Designing a nanobody against a DUF47 family protein

The target is a DUF47 family protein from a Nitrososphaeria archaeon.

Target sequence: MDRSPGDEGFVEAVIDFLVGVWFLLSEMANLLRRFSMSMEGDLRLHAALASNRLSLLAKNLEDGLSYLGADFLKILSFESLKKEYGTYMAEILEKMAEFLSAFSGRLKAPEAIDVGEEIREFEDAITIAINAFSRIREMVSEYRDDKRAALLTFLLNDLVSDLRLIGVRLQQAKYQLGIP

Starting nanobody, numbered sequentially rather than by an antibody scheme: QVQLQESGGGLVQAGGSLTLSCAVSGLTFSDYAMGWFRQAPGKEREFVAAISSGDGSTYYTDSVKGRFTISRDNAKNTVFLQMNSLKPEDTAVYYCAATIFSSIVFGQFRKLIDYWGQGTQVTVSS

In silico complex, binder last:
């Protein structure tokens, strides 16, 4: 037996994880776009730009996953993420879904939104996501015998890089909106 | 305040039919994906059917395909579940659910479901 099922199973879990990330980023972009349409002035501009950046990020991820033959309709069960080697990735998806759910809930009362606090919440979420994606990137990069690992490493690198840029743009938005 | 109110449950003989309704208030109904879940005694709540907010695409769990039909009337803020060829194993409390997200969340990421109804009992006698 050359390689254990766990080796192939982990790479499959990373693919399924990134399909989950693609979905949650796409939904975040859509939600933020809808929110931006209820705003005015510079706030509307910054929210729309953030939505567009998330949409582009999700599209780039989708293209890479399509090349790997990922199943984007695997919505009912990620069996690979139920395995012990997928537990960390499943936890990260749960945290992303929790953030999205909480943000959606606050948008139901848009007059009560504190924009400064929302930007800080996003900055914190981005920091956590960058750390998690960087850890998963390092883990998948060790699977040198699996041809998919190189592209997955690149996709995770790209994801981290784009999230850092979004973080920089959030800082610029705070400054331009006069938010400490 | 958002309210999801189910109706149309009851007792029915095997092979019979029922139509469930869920009247929705306090939200912009056309923006929400709608779904039905059910919970049999001693079991976890399970997905039954969903309908998207956009093009009205529908999704069903395998055990109800060909027998159940989900539909919506955006003018009446109501989602329906037409249940035909009912079986004793369809006996459950049926719940209406709503999400601002894609109807895909009803199968995965159920934390993203925004609202639940109170439930209506369906009992199928043999």
């Amino acid at each position: 037996m050359d390689r254990s099922p766990g080796d192939e199973g982990f790479v499959e879990a990373v693919i399924d994880f990134l399909v989950g990330v693609w979905f949650l980023l796409s939904e975040m972009a859509n939600l933020l776009r809808r929110f931006s349409m209820s705003m005015e002035g510079d706030l509307r501009l910054h929210a729309a730009l953030a939505s567009n950046r998330l949409s582009l990020l999700a599209k780039n991820l989708e293209d890479g996953l399509s090349y790997l033959g990922a199943d984007f309709l695997k919505i009912l069960s990620f069996e690979s993420l139920k395995k012990e080697y997928g537990t960390y990735m499943a936890e990260i998806l749960e945290k992303m879904a929790e953030f999205l759910s909480a943000f959606s809930g606050r948008l139901k009362a848009p007059e009560a939104i504190d924009v400064g606090e929302e930007i800080r919440e996003f900055e914190d979420a981005i920091t956590i996501a960058i750390n998690a994606f960087s850890r998963i990137r390092e883990m998948v990069s060790e699977y040198r015998d699996d041809k998919r690992a190189a592209l997955l490493t690149f996709l995770l690198n790209d994801l981290v890089s784009d999230l850092r840029l979004i973080g920089v743009r959030l800082q610029q938005a705070k400054y331009q909106l006069g938010i400490p | 305040q958002v309210q999801l109110q189910e109706s149309g449950g009851g007792l029915v003989q095997a092979g019979g039919s029922l139509t469930l309704s869920c009247a929705v208030s306090g939200l912009t109904f056309s923006d929400y994906a709608m779904g039905w879940f059910r919970q049999a005694p001693g079991k976890e709540r399970e997905f039954v059917a969903a309908i998207s907010s956009g093009d009205g695409s529908t999704y069903y769990t395998d055990s109800v395909k060909g027998r159940f039909t989900i539909s919506r009337d955006n003018a009446k803020n109501t989602v329906f579940l037409q249940m035909n060829s009912l079986k004793p194993e369809d006996t459950a409390v049926y719940y209406c659910a709503a999400t601002i997200f894609s109807s895909i969340v009803f199968g995965q990421f159920r934390k993203l479901i925004d609202y639940w109804g109170q439930g209506t009992q369906v009992t199928v006698s043999s």

All structures and effects described here are computed predictions, and none has been measured.

Step 1. The edit F101->Y, in the binder's CDR3, leaves the predicted hold on the target far looser than the parent's. In the parent, here the starting design, F101 lies against the target's E27, L31, L100 and S104. With tyrosine, the binder cannot be placed reliably, so there are no new contacts to compare. The only addition is a hydroxyl, which suggests that this partly hydrophobic site lacks either room or a partner for a polar tip. The parent stays.

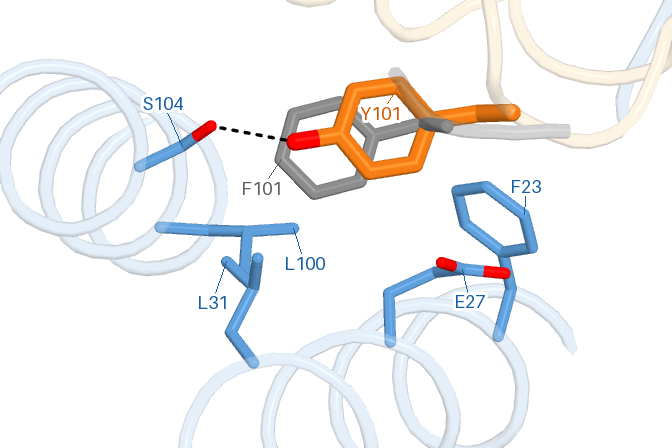
F101->Y near the target's F23, E27, L31, L100 and S104, with the old side chain in gray, the new one in orange and target residues in blue. Throughout, dashed lines are the polar contacts of just the one model drawn; the text goes by what most predictions agree on, which may be fewer bonds.

Step 2. With G107->S and L112->M in place in CDR3, predicted binding rises. Binder position 107 only grazes the target's L76, before and after. The binder's L112 rested on the target's A97, L100 and S101; M112 keeps A97 and L100 and trades S101 for L24. The binder's F109 also gains contact with target A97. A flexible, unbranched methionine may fit this hydrophobic patch better, but the edits arrive together and neither can take the credit alone. Both are carried forward.

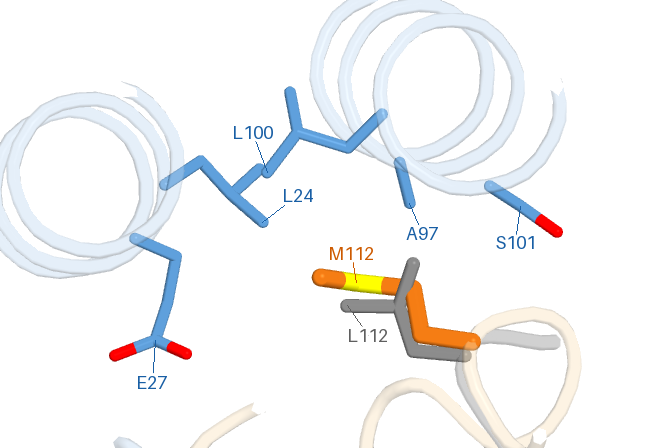
L112->M with the target's L24, E27, A97, L100 and S101.

Step 3. The variant with Y59->H in CDR2 and D114->N in CDR3 has an estimated affinity higher than the parent's. Binder position 59 makes only glancing contact with the target's L76, whichever ring it carries. The binder's D114 formed a salt bridge with target K108, whereas the neutral N114 hydrogen-bonds to target S104. Exposed salt bridges often contribute little because water competes for both charges, which may make this one dispensable. The separate effects are unknown, and both edits join the parent.

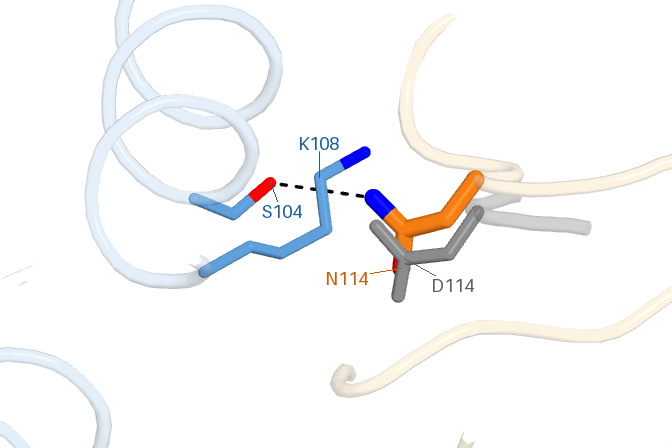
D114->N with the target's S104 and K108.

Step 4. Together, F101->L and M112->L greatly weaken predicted affinity. In the parent, the binder's F101 covers the target's E27, L31, L100 and S104, while M112 meets L24, E27, A97 and L100. The variant has no dependable modelled pose. Since the starting design docked with leucine at 112, suspicion falls on losing the broad ring at 101, though this step does not isolate it. Neither edit is kept.

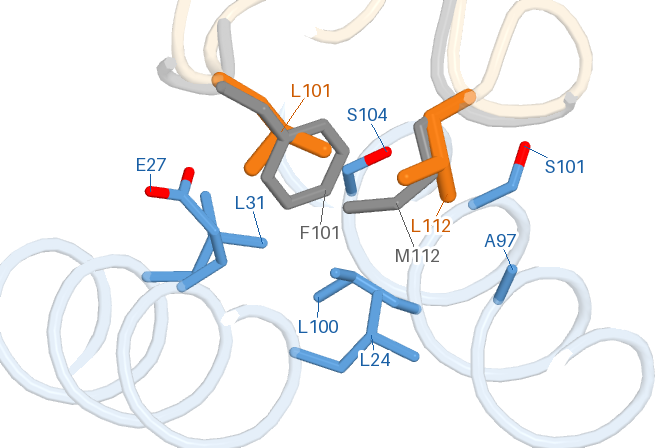
F101->L and M112->L with the target's L24, E27, L31, A97, L100, S101 and S104.

Step 5. Modelled binding of the target improves after Q108->A in CDR3. Like the glutamine, the binder's A108 touches target I75, but it also forms a backbone-to-backbone hydrogen bond with target E79. Next door, the binder's S107 now hydrogen-bonds to the backbones of target L76 and E79, and F109 reaches target F78. The likely explanation is that a shorter side chain lets the loop settle close enough for the main chains to pair. A108 is carried forward.

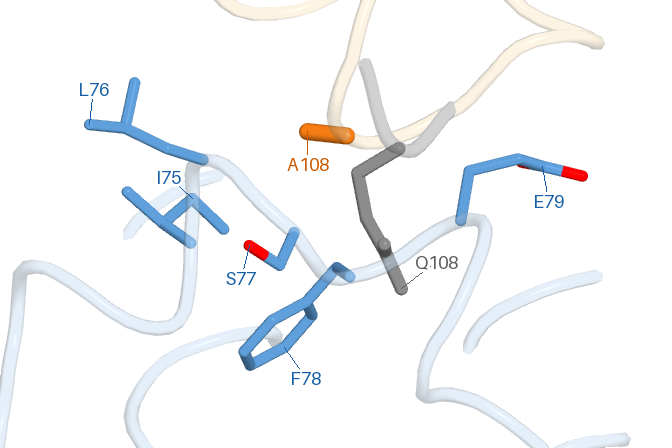
Q108->A with the target's I75, L76, S77, F78 and E79.

Step 6. The pair F101->W and S107->R leaves the predicted hold about as it was. The binder's W101 keeps the phenylalanine's contacts, adds target M28 and hydrogen-bonds to target S104. R107 leans on target L76 without serine's hydrogen bonds, and the binder's A108 loses its bond to target E79. Other contacts shuffle along the loop. A gain at 101 may be offsetting a loss at 107, but the two are not separated here. The parent is unchanged.

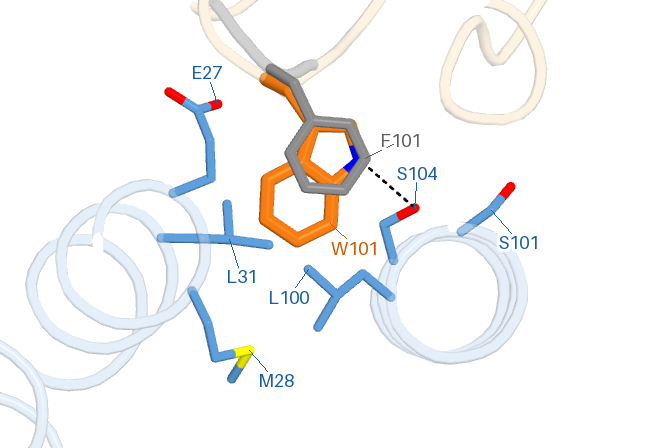
F101->W with the target's E27, M28, L31, L100, S101 and S104.

Step 7. With S107->V and F109->M in place, predicted binding falls sharply. Valine has no hydroxyl, and V107 merely rests against target L76. The hydrogen bonds from binder positions 107 and 108 disappear, as does the packing of binder R110 on target E79. M109 still meets the target's F23, L24 and F78, but misses A97, which the phenylalanine reached. Both the lost backbone pairing and the thinner hydrophobic packing could contribute. Both edits are dropped.

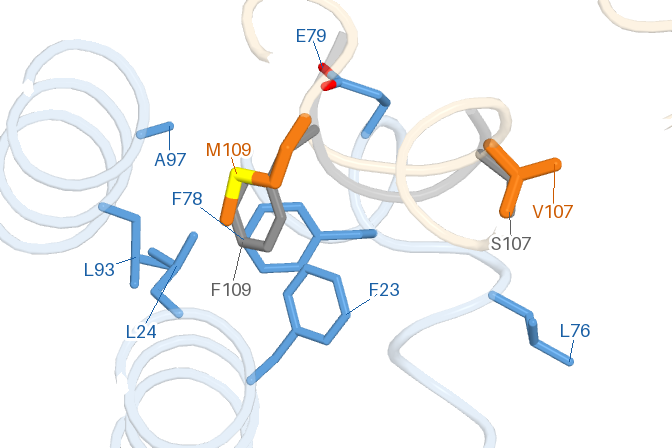
F109->M and S107->V with the target's F23, L24, L76, F78, E79, L93 and A97.

Step 8. The Y115->F variant's affinity is estimated to be close to the parent's. At the end of CDR3, the binder's Y115 hydrogen-bonds to target K108, while F115 simply lies against that lysine. The hydroxyl therefore seems to add little that ring packing cannot replace. The parent keeps Y115.

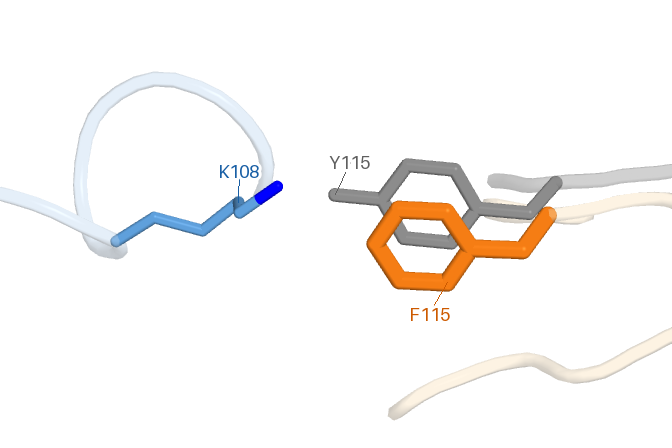
Y115->F with the target's K108.

Step 9. On its own, S107->N weakens predicted affinity. The binder's N107 contacts target L76 but makes none of serine's hydrogen bonds to the L76 and E79 backbones, and the bond from binder A108 to E79 goes too. Arginine and valine showed the same losses. Polarity alone is evidently not enough: serine's small size and short reach probably let the backbones meet. S107 stays.

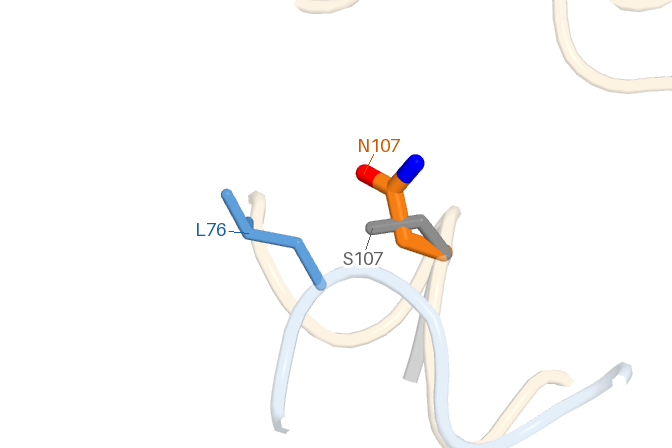
S107->N with the target's L76.

Step 10. Computed binding deteriorates greatly after M112->F. The binder's M112 fits among the target's L24, E27, A97 and L100, but with phenylalanine no credible arrangement of the complex emerges. Leucine and methionine have both been accommodated here, so a plausible reading is that the site accepts an aliphatic chain and is too confined for a rigid ring. The edit is discarded.

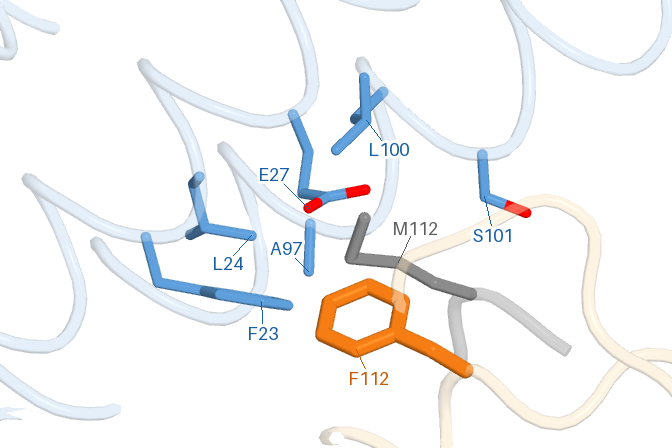
M112->F with the target's F23, L24, E27, A97, L100 and S101.

Step 11. Combining F101->W with S102->G leaves the predicted hold much looser. In the parent, binder S102 touches target F23 and makes a backbone-mediated hydrogen bond with target E27, right beside the F101 site. The variant's position on the target is too uncertain to read contacts from. Tryptophan was accommodated in step 6, so glycine may be making the loop too flexible, although it is not tested alone. The parent stands.

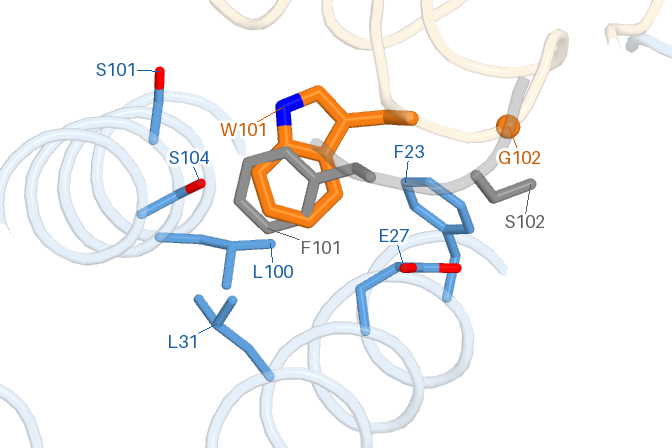
F101->W and S102->G with the target's F23, E27, L31, L100, S101 and S104.

Step 12. With I104->E in place in CDR3, predicted binding rises. The binder's I104 touched the target's F23, I75 and L76. E104 keeps F23 and L76, and binder S102 gains a further hydrogen bond to target E27. Glutamate can pack with its methylene groups while leaving its charge in water, which may suit the rim of a hydrophobic patch. It forms no salt bridge, however, and the contacts explain the gain only in part. E104 is carried forward.

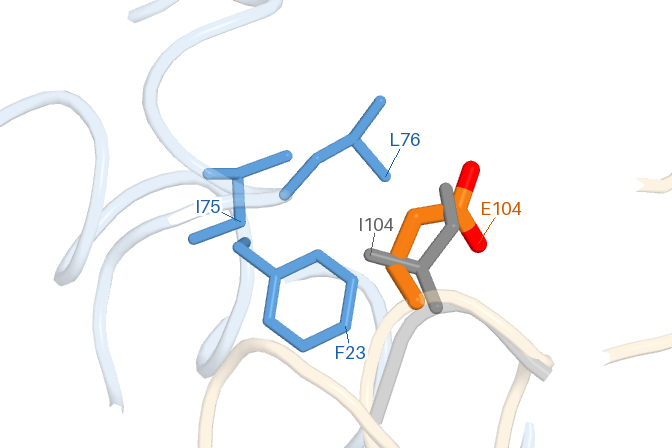
I104->E with the target's F23, I75 and L76.

Step 13. The F109->K variant's affinity is estimated to be far below the parent's. The binder's F109 sits among the target's F23, L24, F78 and A97, all nonpolar. With lysine, the prediction settles on no trustworthy binding mode. Burying a charge in this pocket would be costly, and the ring's packing would be lost as well. F109 is retained.

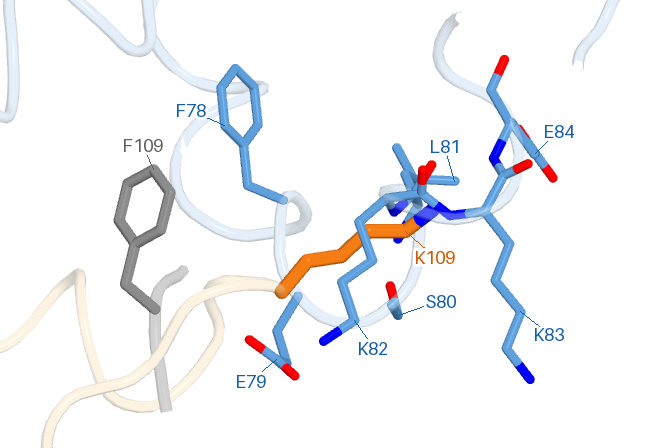
F109->K, overlaid on the parent's pose, with the target's F78, E79, S80, L81, K82, K83 and E84.

Step 14. The edits F109->W and R110->L weaken predicted affinity. The binder's W109 keeps the target's F23, L24 and F78, loses A97, reaches G20 and hydrogen-bonds to the I75 backbone. Binder R110 had packed against target E79 and made a backbone hydrogen bond with it, whereas L110 finds no lasting contact. The binder's S107 also loses its bonds to target L76 and E79, and H59 leaves L76. The new contacts apparently do not repay these losses, and neither edit is kept.

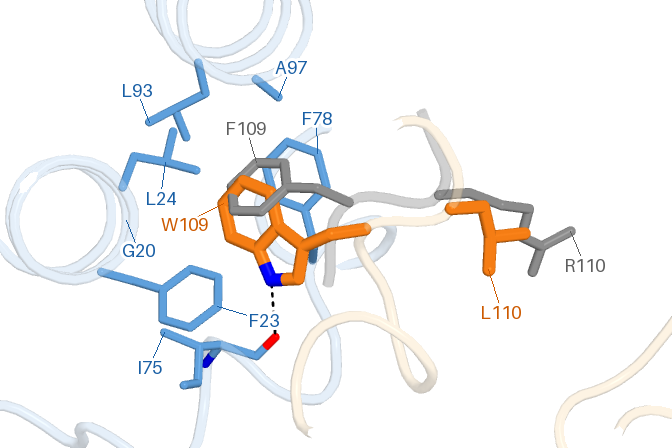
F109->W and R110->L with the target's G20, F23, L24, I75, F78, L93 and A97.

Step 15. Modelled binding remains comparable after Y115->H. In the current parent, the binder's Y115 only brushes target K108, while H115 hydrogen-bonds to it. As in step 8, a hydrogen bond to this lysine seems to matter little, perhaps because it is exposed to water. The parent is unchanged.

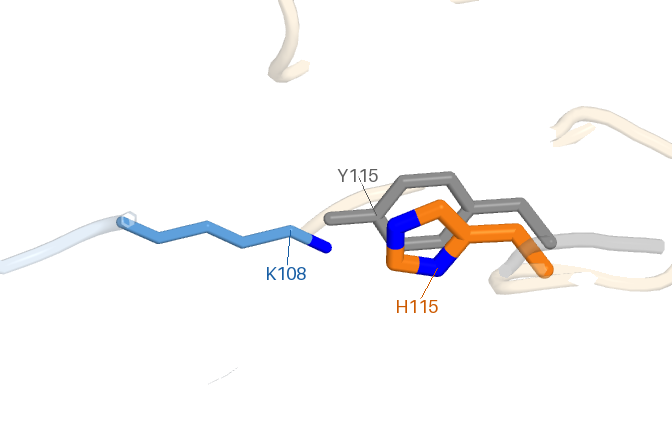
Y115->H with the target's K108.

Step 16. The edit Y115->M leaves the predicted hold far looser. Both binder side chains make only marginal contact with target K108, so the contacts do not explain the drop. Tyrosine, phenylalanine and histidine are all tolerated, which suggests that a ring here may support the shape of CDR3 itself. Y115 stays.

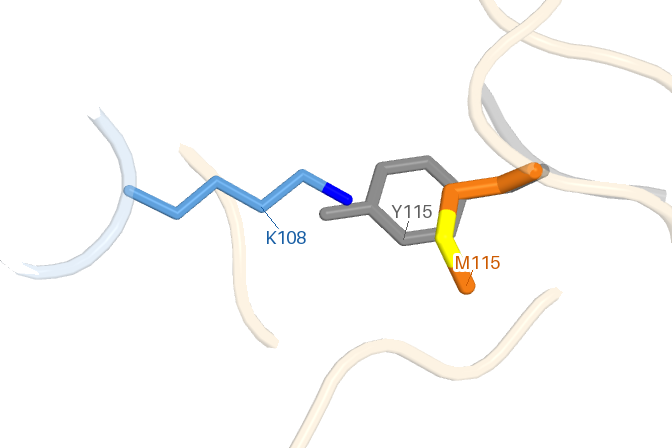
Y115->M with the target's K108.

Step 17. With F101->W and F109->W in place, predicted binding falls. The binder's W101 again adds target M28 and a hydrogen bond to target S104. W109 keeps all the phenylalanine's partners and adds target G20 and a bond to the I75 backbone. Yet binder S107 loses its bonds to target L76 and E79, and H59 leaves L76, just as in step 14. The shared W109 may be pushing the loop off the target's backbone, although it is never tested alone. The parent is kept.

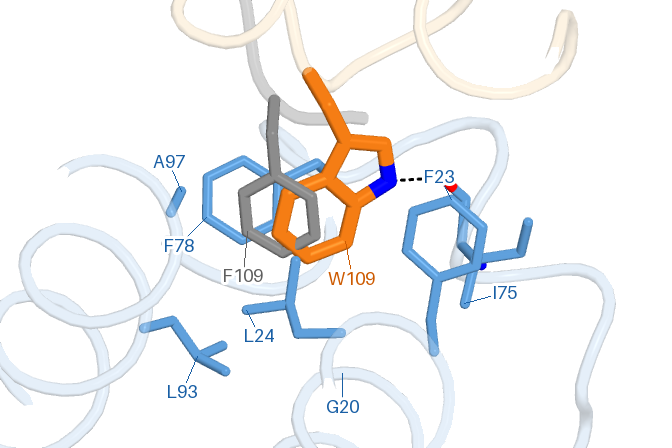
F109->W with the target's G20, F23, L24, I75, F78, L93 and A97.

The best design is the one from step 12, carrying Y59->H, I104->E, G107->S, Q108->A, L112->M and D114->N. It is predicted to bind far better than the starting nanobody, with a confidently modelled interface.

Final sequence: QVQLQESGGGLVQAGGSLTLSCAVSGLTFSDYAMGWFRQAPGKEREFVAAISSGDGSTHYTDSVKGRFTISRDNAKNTVFLQMNSLKPEDTAVYYCAATIFSSEVFSAFRKMINYWGQGTQVTVSS

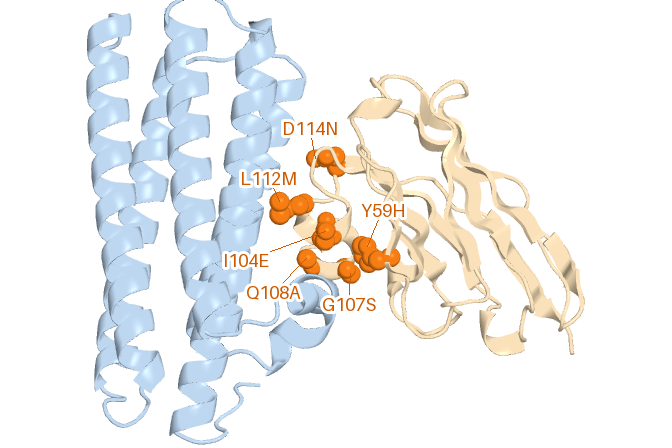
The final complex, with the target in pale blue, the binder in pale orange and the side chains that differ from the start as orange spheres.

What does this target want from a binder? The predictions favor a CDR3 that packs hydrophobic side chains against its helices. Phenylalanine suits binder position 101, against target E27, L31, L100 and S104, and position 109, against target F23, L24, F78 and A97. Flexible methionine suits 112, beside target L24, A97 and L100. Small residues, serine at 107 and alanine at 108, allow hydrogen bonds to the backbone of target L76 and E79. Around this core, the predictions favor glutamate over isoleucine at binder position 104 and an aromatic ring at 115. The final design also retains binder S102 against target E27, R110 against target E79, and the untested salt bridges from binder K111 to target E94 and E98.

The predictions argue against tyrosine at binder position 101, lysine at 109, phenylalanine at 112, methionine at 115 and residues larger than serine at 107. Leucine at 101, glycine at 102, methionine or tryptophan at 109 and leucine at 110 are also suspect, though seen only in paired edits. Above all, they favor preserving the loop's pairing with the target backbone over adding contacts with bulkier side chains.